Side chains at the interface of a minibinder and an Lrp/AsnC regulator

The target is a transcriptional regulator of the Lrp/AsnC family from Brevibacterium, and the sequence used here may cover only one domain. The site combines a helical surface with a neighbouring beta strand and the loop that follows it.

Target sequence: MADVALDAIDRQLLRLLDADARASGRTLARRLRVAESTVALRIRRLVSTGVIAKFGITVDKDRIGLPLEAMVSCQIGHLDRTAIAALRRDAPTWPGVLSVFHMAGSDDFIIHVVATDADALRDFVVDNLASHPAITRTQTNLVFENLPGTGWATALDAD

Starting minibinder, 65 residues: SERAERREAYGELFVELIRLVQKLRAIDPSPADLEPLRHISYGEGGIEQLRRQIREIRAALEARQ

This is the structural model for those sequences.
Amino acid sequence: MADVALDAIDRQLLRLLDADARASGRTLARRLRVAESTVALRIRRLVSTGVIAKFGITVDKDRIGLPLEAMVSCQIGHLDRTAIAALRRDAPTWPGVLSVFHMAGSDDFIIHVVATDADALRDFVVDNLASHPAITRTQTNLVFENLPGTGWATALDAD
Amino acid sequence: SERAERREAYGELFVELIRLVQKLRAIDPSPADLEPLRHISYGEGGIEQLRRQIREIRAALEARQ
Repeated sequence: MADVALDAIDRQLLRLLDADARASGRTLARRLRVAESTVALRIRRLVSTGVIAKFGITVDKDRIGLPLEAMVSCQIGHLDRTAIAALRRDAPTWPGVLSVFHMAGSDDFIIHVVATDADALRDFVVDNLASHPAITRTQTNLVFENLPGTGWATALDAD
Repeated sequence: SERAERREAYGELFVELIRLVQKLRAIDPSPADLEPLRHISYGEGGIEQLRRQIREIRAALEARQ
């Protein structure tokens, strides 16, 4: 129902920005064969409608002192909808959390987290999860490699 | 209390295991060497599991001597 109607120019603009978000309006306009004003208007609309959620950067976490990466799975006691709501609200705000996945299956949440070292990761797991009375189980899986994929644009090309 | 002491002991073993794994990964381990790391669980039986995992990673490090 809330599907935004994207035309071919919109789709190619999104691909170009995904490849190089610093591409100038002039470069984008030339590649799309439209006026620069059209590019600016389309970007504004894609942002205002939420199709472009954010302009940001991707960093190499190891190079900024966050080399330890983990997936922390947890289960919350059944019938504890209050604890589920609280975790859903709070976990995305915890320092070092990259993402929170509310899961189908045996685990309720998987928390993707980075930390400076083993002590910091221990503190994260113990302080936020293991000491929480509503959490019946946690499991920590170290991430040895986080290999970038080709991204969402290639899924659109395959269709 | 006993619960606080158990939680502190768990935390210490958690850190030791991760540090040993970091040493092992620096030596380019095989997948079999890393198998003990599939589950770092907190909860019932977790301290004994951590001690077992630590012993296994240490053995893998020694085998690489």

In the starting model, the binder's first helix lies against the target helix around Ala118 to Val126. A short binder strand pairs with the target strand at Thr138 and Thr140, and the first two binder helices meet the target's loop at Phe144. Every residue named here with a number above 65 is the target's, and the rest are the binder's.

Each mutant is compared with the parent sequence, meaning the best design so far. All structures, and all gains, losses and ties in affinity, are computed estimates rather than measurements.

The first mutant combines V15M, R25K and R38Q. Val15 rests on the target's Ala118, Asp119 and Arg122, Arg25 lies against Phe144 and hydrogen-bonds to its backbone, and the backbone of Arg38 bonds to Asn141. Introducing these substitutions decreases predicted affinity. The mutant cannot be placed reliably on the target, so there are no contacts to explain the loss.

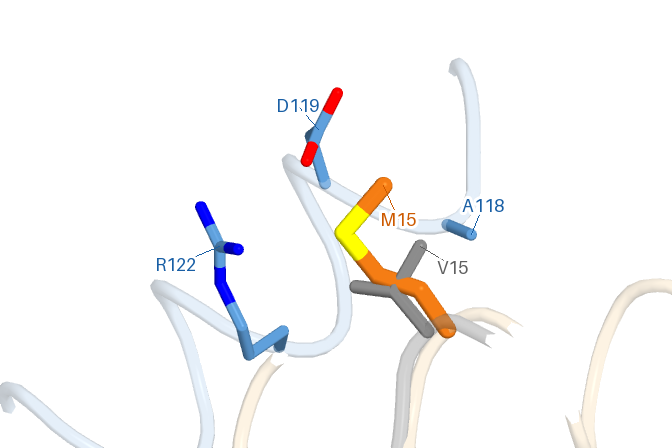
V15M beside Ala118, Asp119 and Arg122, with the old side chain gray, the new one orange and the target's residues blue. Here and below, any dashes link polar atoms that lie close in one sampled model; the text counts only contacts that most of the models share.

F14A, I18L and Q22V all fall in the first helix. Phe14 touches the target's Leu121, Arg122 and Thr140, Ile18 sits among Leu68, Ala118, Leu121 and Leu142, and Gln22 grazes Leu68. After these substitutions, computed affinity is lower, and the binding geometry is uncertain. Removing a large hydrophobic ring is a plausible cause, though it is not tested alone.

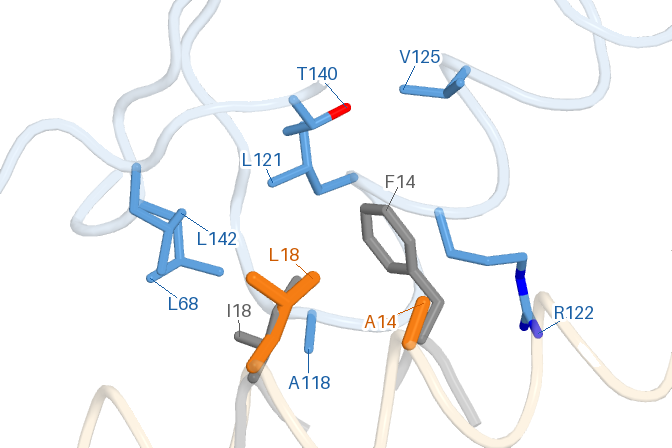
I18L and F14A near target residues including Leu68, Leu121, Thr140 and Leu142.

R38A changes the second helix, where Arg38 bonds to the target's Asn141 through its backbone. This mutant shows enhanced binding in the prediction and becomes the parent sequence. Ala38 nestles against Phe144, suggesting that a methyl group fits beside this ring better than a long, charged side chain.

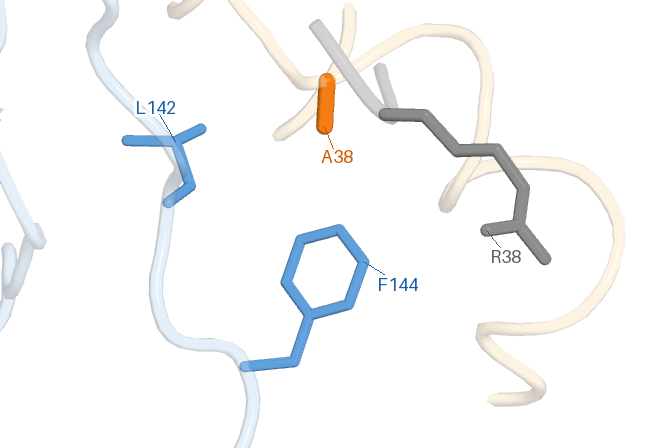
R38A near the target's Leu142 and Phe144, with the old binder overlaid on the new pose.

Next come R7T, Y10S and H39V. Arg7 contacts the target's Val126 and Ser131, Tyr10 also meets Val126, and His39 lies against Gln139. In silico, the combination should raise affinity, and all three are carried forward. Thr7 keeps Val126, Ser10 has no stable contact and Val39 keeps Gln139, while Arg3 gains a hydrogen bond to the backbone of the target's His132. Valine's preference for beta strands may help, but the credit cannot be divided.

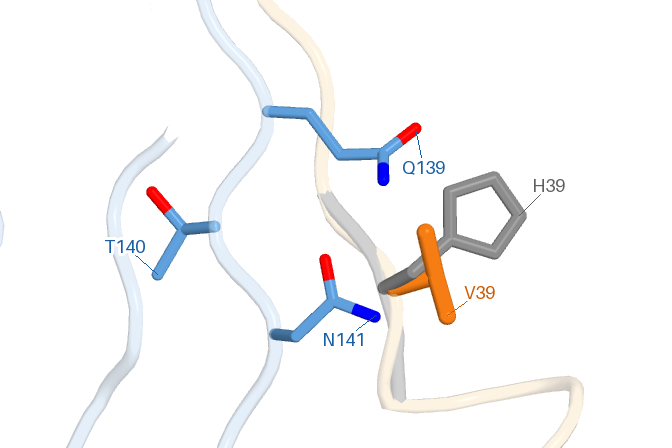
H39V opposite the target's Gln139, Thr140 and Asn141.

R25L replaces a first-helix arginine that, in this parent sequence, simply leans on the target's Phe144. Introducing leucine decreases predicted affinity. Leu25 still reaches the ring, but the binder's Val21 and Pro31 lose it, so the shorter, branched side chain may disturb the surrounding fit.

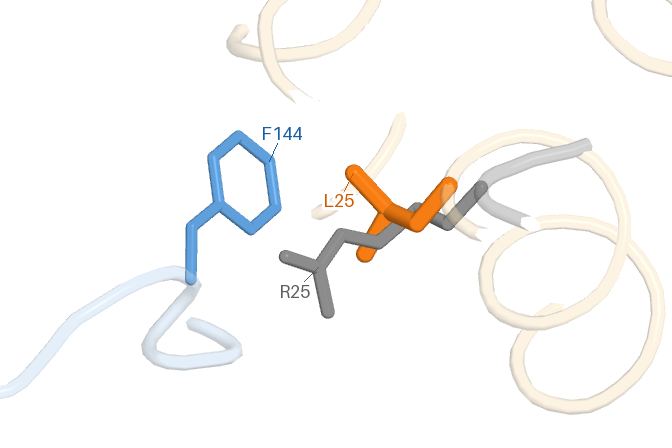
R25L beside the target's Phe144.

R25M puts a flexible, unbranched side chain at the same contact with Phe144. After this substitution, modelled affinity is lower. Met25 touches the ring, but Pro31 again loses it and Arg3 loses its bond to His132. Hydrophobic contact alone seems insufficient to replace arginine, whose polar tip can also donate hydrogen bonds.

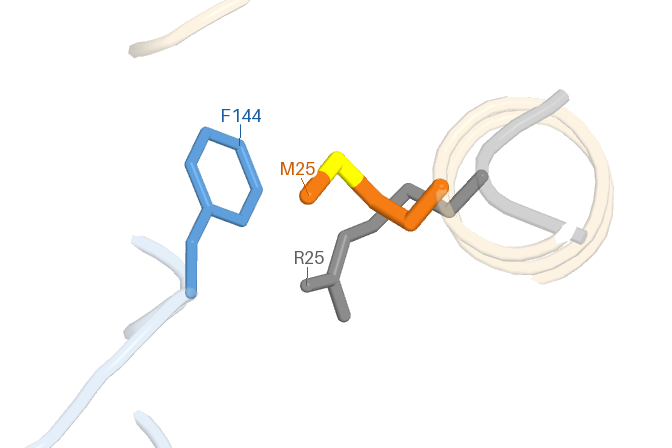
R25M beside the target's Phe144.

S10W changes a first-helix serine that has no lasting contact with the target. The mutant's predicted binding is enhanced, and it becomes the parent sequence. Trp10 covers the target's Val125 and Val126, and its broad indole ring probably helps by shielding both nonpolar side chains from water.

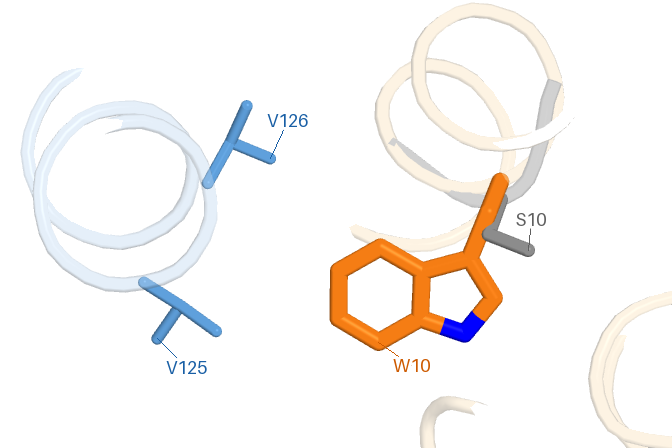
S10W beside the target's Val125 and Val126.

T7R, I18V and S41Q arrive together. Thr7 touches the target's Val126, Ile18 sits among Leu68, Ala118, Leu121 and Leu142, and Ser41 on the strand only brushes Thr138 and Gln139. By computation, this set should raise affinity, and all three are kept. Arg7 reaches Val126, Ala130 and Ser131, Val18 gives up only Leu121, and Gln41 hydrogen-bonds to Gln139. The longer reach at positions 7 and 41 may account for the gain, although neither is isolated.

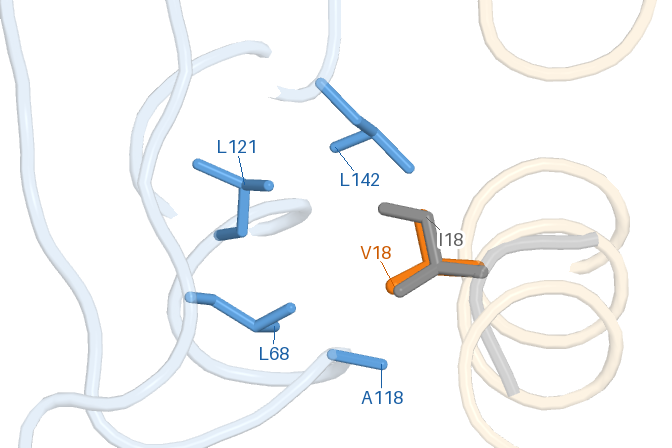
I18V among the target's Leu68, Ala118, Leu121 and Leu142.

Another mutant carries R19F, E35W and Y42V. Arg19 forms a salt bridge with the target's Asp119, Glu35 touches Phe144, and Tyr42 rests on Ala130 while pairing with the backbone of Thr138. Introducing the three sharply decreases predicted affinity. Trp35 and Val42 keep those partners, but Phe19 finds none, and Ala38 loses Phe144 and Leu142, including a backbone hydrogen bond to the latter. One reading is that added bulk displaces the second helix.

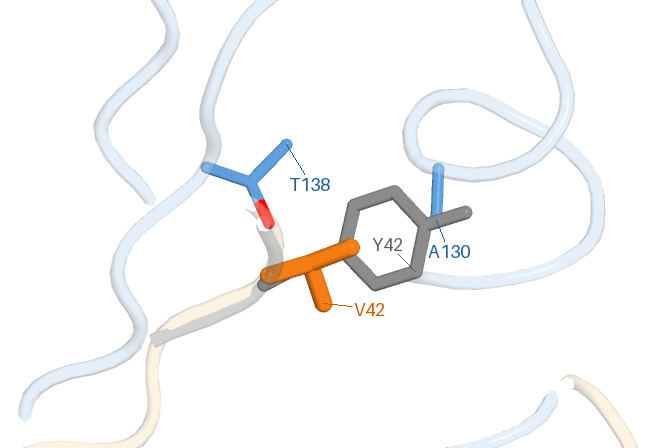
Y42V near the target's Ala130 and Thr138.

V39Y enlarges a strand residue lying against the target's Gln139 and Asn141. After the substitution, computed affinity is about the same, so valine stays. Tyr39 meets the same two residues, suggesting that there is room for a ring but little use for it.

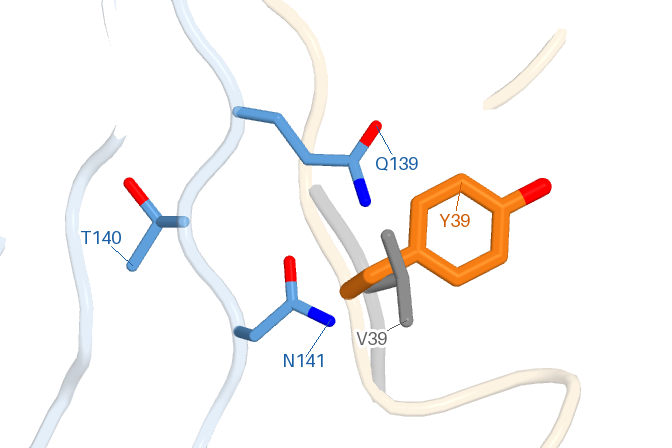
V39Y opposite the target's Gln139, Thr140 and Asn141.

E12I, R19M and Q41F make three polar positions hydrophobic. Glu12 skims the target's Arg122, Arg19 pairs with Asp119, and Gln41 bonds to Gln139. In silico, they should not appreciably alter affinity, and the parent sequence stands. Ile12 and Met19 make only glancing contacts, while Phe41 lies across Arg137 and Gln139. Either the new packing offsets the lost polar bonds, or those bonds contribute little.

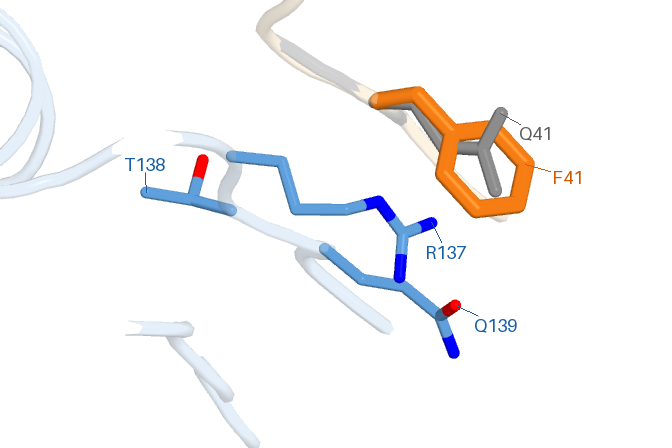
Q41F opposite the target's Arg137, Thr138 and Gln139.

R7W, R25Y and L34W add three aromatic side chains. Arg7 spans the target's Val126, Ala130 and Ser131, while Arg25 and Leu34 touch Phe144, with Arg25 also bonding to its backbone. Introducing the rings decreases expected affinity. Trp7 retains only Ala130, and Tyr25 and Trp34 touch Phe144 without that hydrogen bond. Rigid rings may be poor stand-ins for the flexible arginines.

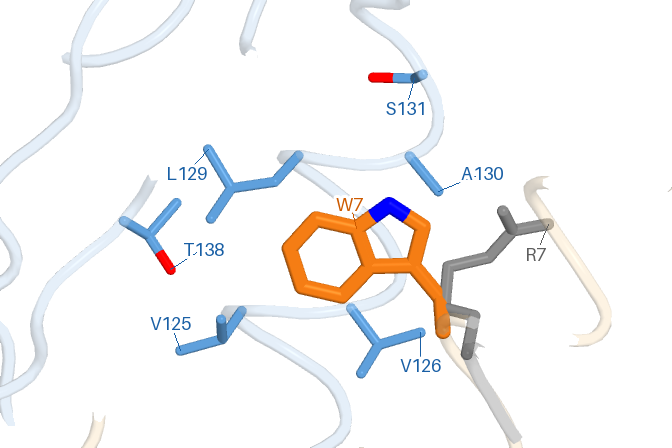
R7W near target residues including Val126, Ala130 and Ser131.

F14L, R19K and L34F follow. Phe14 contacts the target's Leu121, Arg122, Val125 and Thr140, Arg19 pairs with Asp119, and Leu34 meets Phe144. After these substitutions, predicted affinity is lower. Leu14 holds only Arg122, Lys19 trades the salt bridge for contact with Ala118, and Phe34 has no steady partner. Leucine may be too small to span the target's helix and strand, though the other changes could contribute.

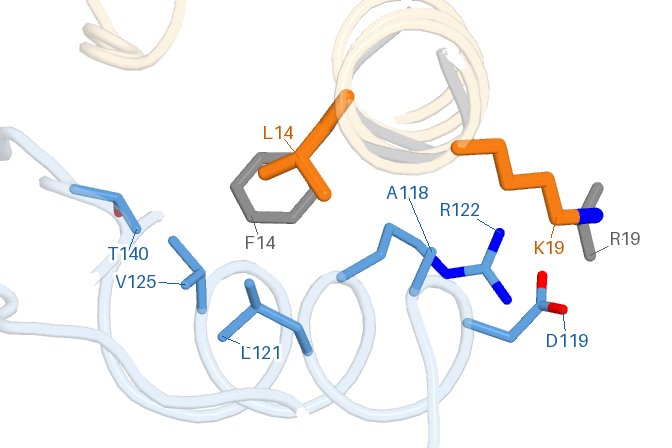
F14L and R19K near target residues including Asp119, Leu121, Arg122 and Thr140.

V15A, A38G and V39H affect both parts of the site. Val15 sits on the target's Ala118, Asp119 and Arg122, Ala38 touches Phe144 and pairs with the backbone of Leu142, and Val39 meets Gln139 and Asn141. The mutant's modelled binding is diminished. Ala15 loses Asp119, His39 loses Asn141, and Gly38 merely grazes Asn141. Thinner packing and glycine's flexibility are both plausible causes.

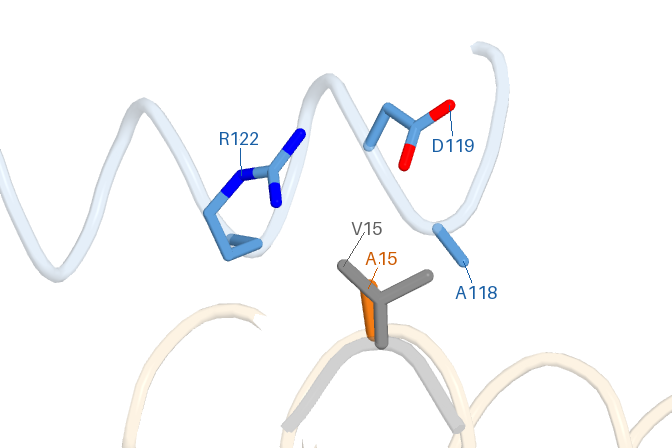
V15A beside the target's Ala118, Asp119 and Arg122.

R19K, A32E and Q41P alter the salt bridge to the target's Asp119, a second-helix position away from the interface, and the hydrogen bond to Gln139. By computation, they should leave affinity about level, and none is kept. Lys19 touches Ala118, Glu32 stays clear and Pro41 makes only faint contact, while Tyr42 gains packing against Thr138. Neither polar bond appears essential.

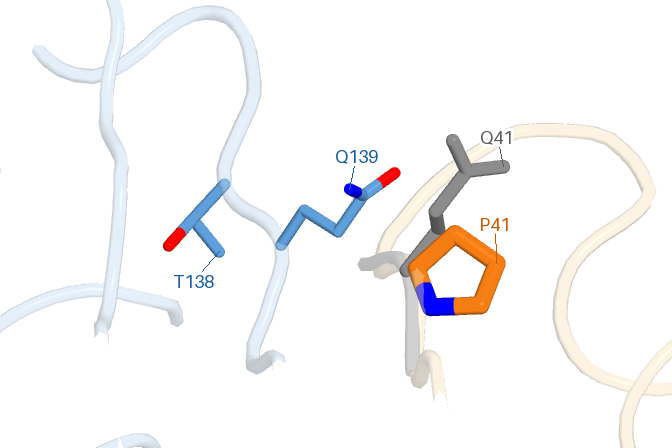
Q41P opposite the target's Thr138 and Gln139.

Q53K changes a third-helix residue with no regular target contact. Introducing lysine leaves predicted affinity essentially unchanged, and glutamine stays. Lys53 is also out of contact, which probably explains the tie.

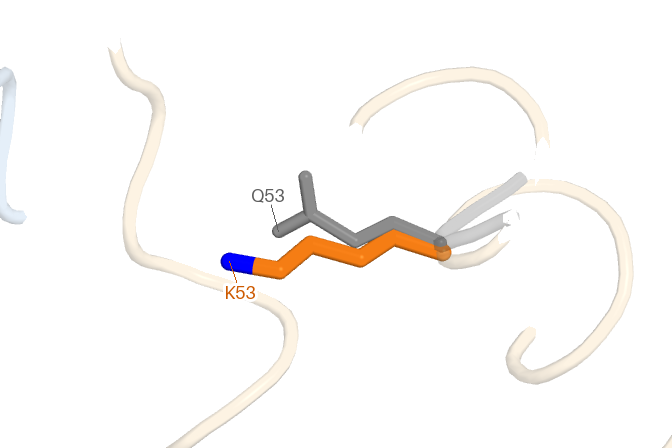
Q53K, with no target residue near enough to be drawn.

W10Y exchanges the ring that covers the target's Val125 and Val126. After this substitution, computed affinity is lower. Tyr10 reaches only Val126, and the binder's Arg7 loses Ala130. Like serine, tyrosine seems too small to cover the whole patch.

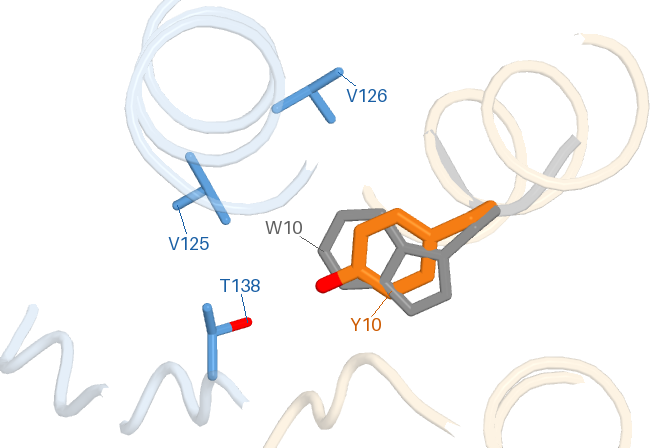
W10Y near the target's Val125, Val126 and Thr138.

E12Q removes a negative charge from the first helix, where Glu12 just reaches the target's Arg122. The mutant's predicted binding is preserved, and the parent sequence is retained. Gln12 is equally peripheral, so the charge probably matters little.

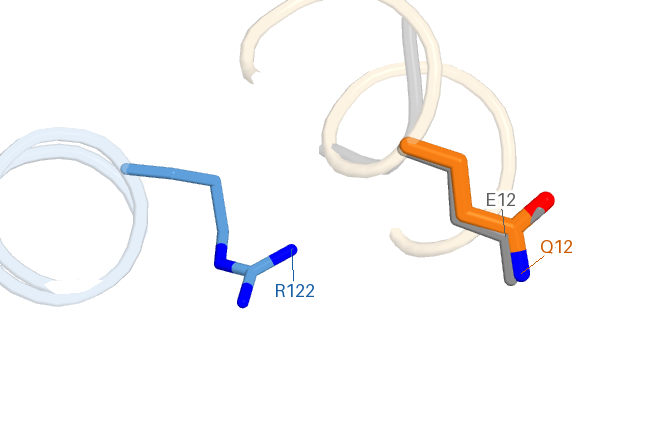
E12Q near the target's Arg122.

G11E, F14Y and R25F lie along the first helix. Gly11 sits just at the edge of the target's Arg122 and Val126, Phe14 contacts Leu121, Arg122, Val125 and Thr140, and Arg25 bonds to the backbone of Phe144. In silico, the combination should lower affinity greatly. Glu11 now presses on Arg122 and Val126, Tyr14 adds a hydrogen bond to Thr140, and Phe25 touches Phe144 without bonding to it. Arg7 loses Val126 and Ala130, and Trp10 loses Val125. Crowding at position 11, burial of a hydroxyl and the loss of Arg25 could each contribute.

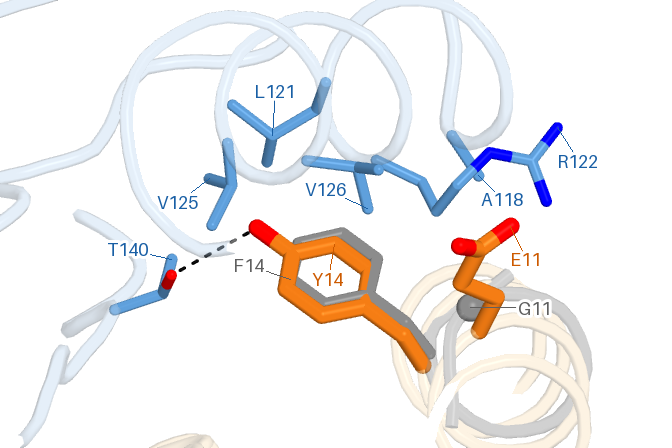
F14Y and G11E near target residues including Arg122, Val125, Val126 and Thr140.

The best design overall is the parent sequence established by T7R, I18V and S41Q. It differs from the start by Y10W, I18V, R38A, H39V and S41Q, is predicted to bind far better, and has a confidently modelled interface.

Final sequence: SERAERREAWGELFVELVRLVQKLRAIDPSPADLEPLAVIQYGEGGIEQLRRQIREIRAALEARQ

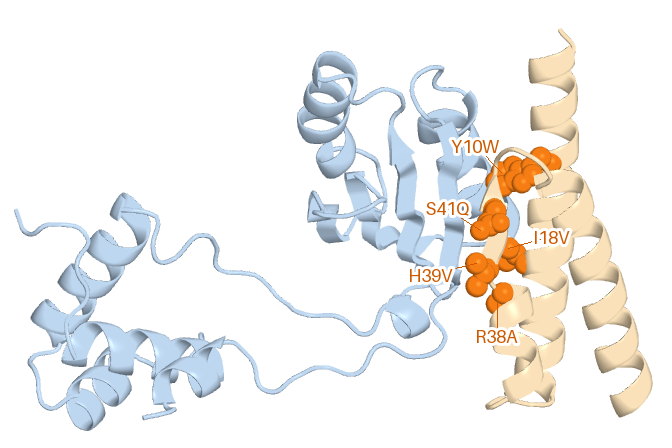
The final complex, with the target pale blue, the binder pale orange and side chains that differ from the start as orange spheres.

Against the target's helical surface, the predictions favor well-fitted hydrophobic side chains. The clearest case is tryptophan at binder position 10, covering Val125 and Val126. Evidence from combined substitutions also supports phenylalanine at 14, valine at 15 and 18, and a long, flexible arginine at 7, with glycine left at 11.

Along the target's strand and loop, they favor backbone pairing through binder positions 38, 40 and 42, a small alanine at 38 against Leu142 and Phe144, and arginine at 25, which can both pack against Phe144 and bond to its backbone. Position 39 accepts valine or tyrosine, and positions 12, 19, 32, 41 and 53 appear to tolerate some variety.

The predictions argue against replacing Arg25 with a hydrophobic residue or shrinking Trp10. Less directly, they discourage shrinking Phe14, putting glycine at 38, or adding bulky rings at 34 and 35. A substitution here can keep its own contacts while costing its neighbours theirs, so the favored side chains are those that fit with the rest of the interface.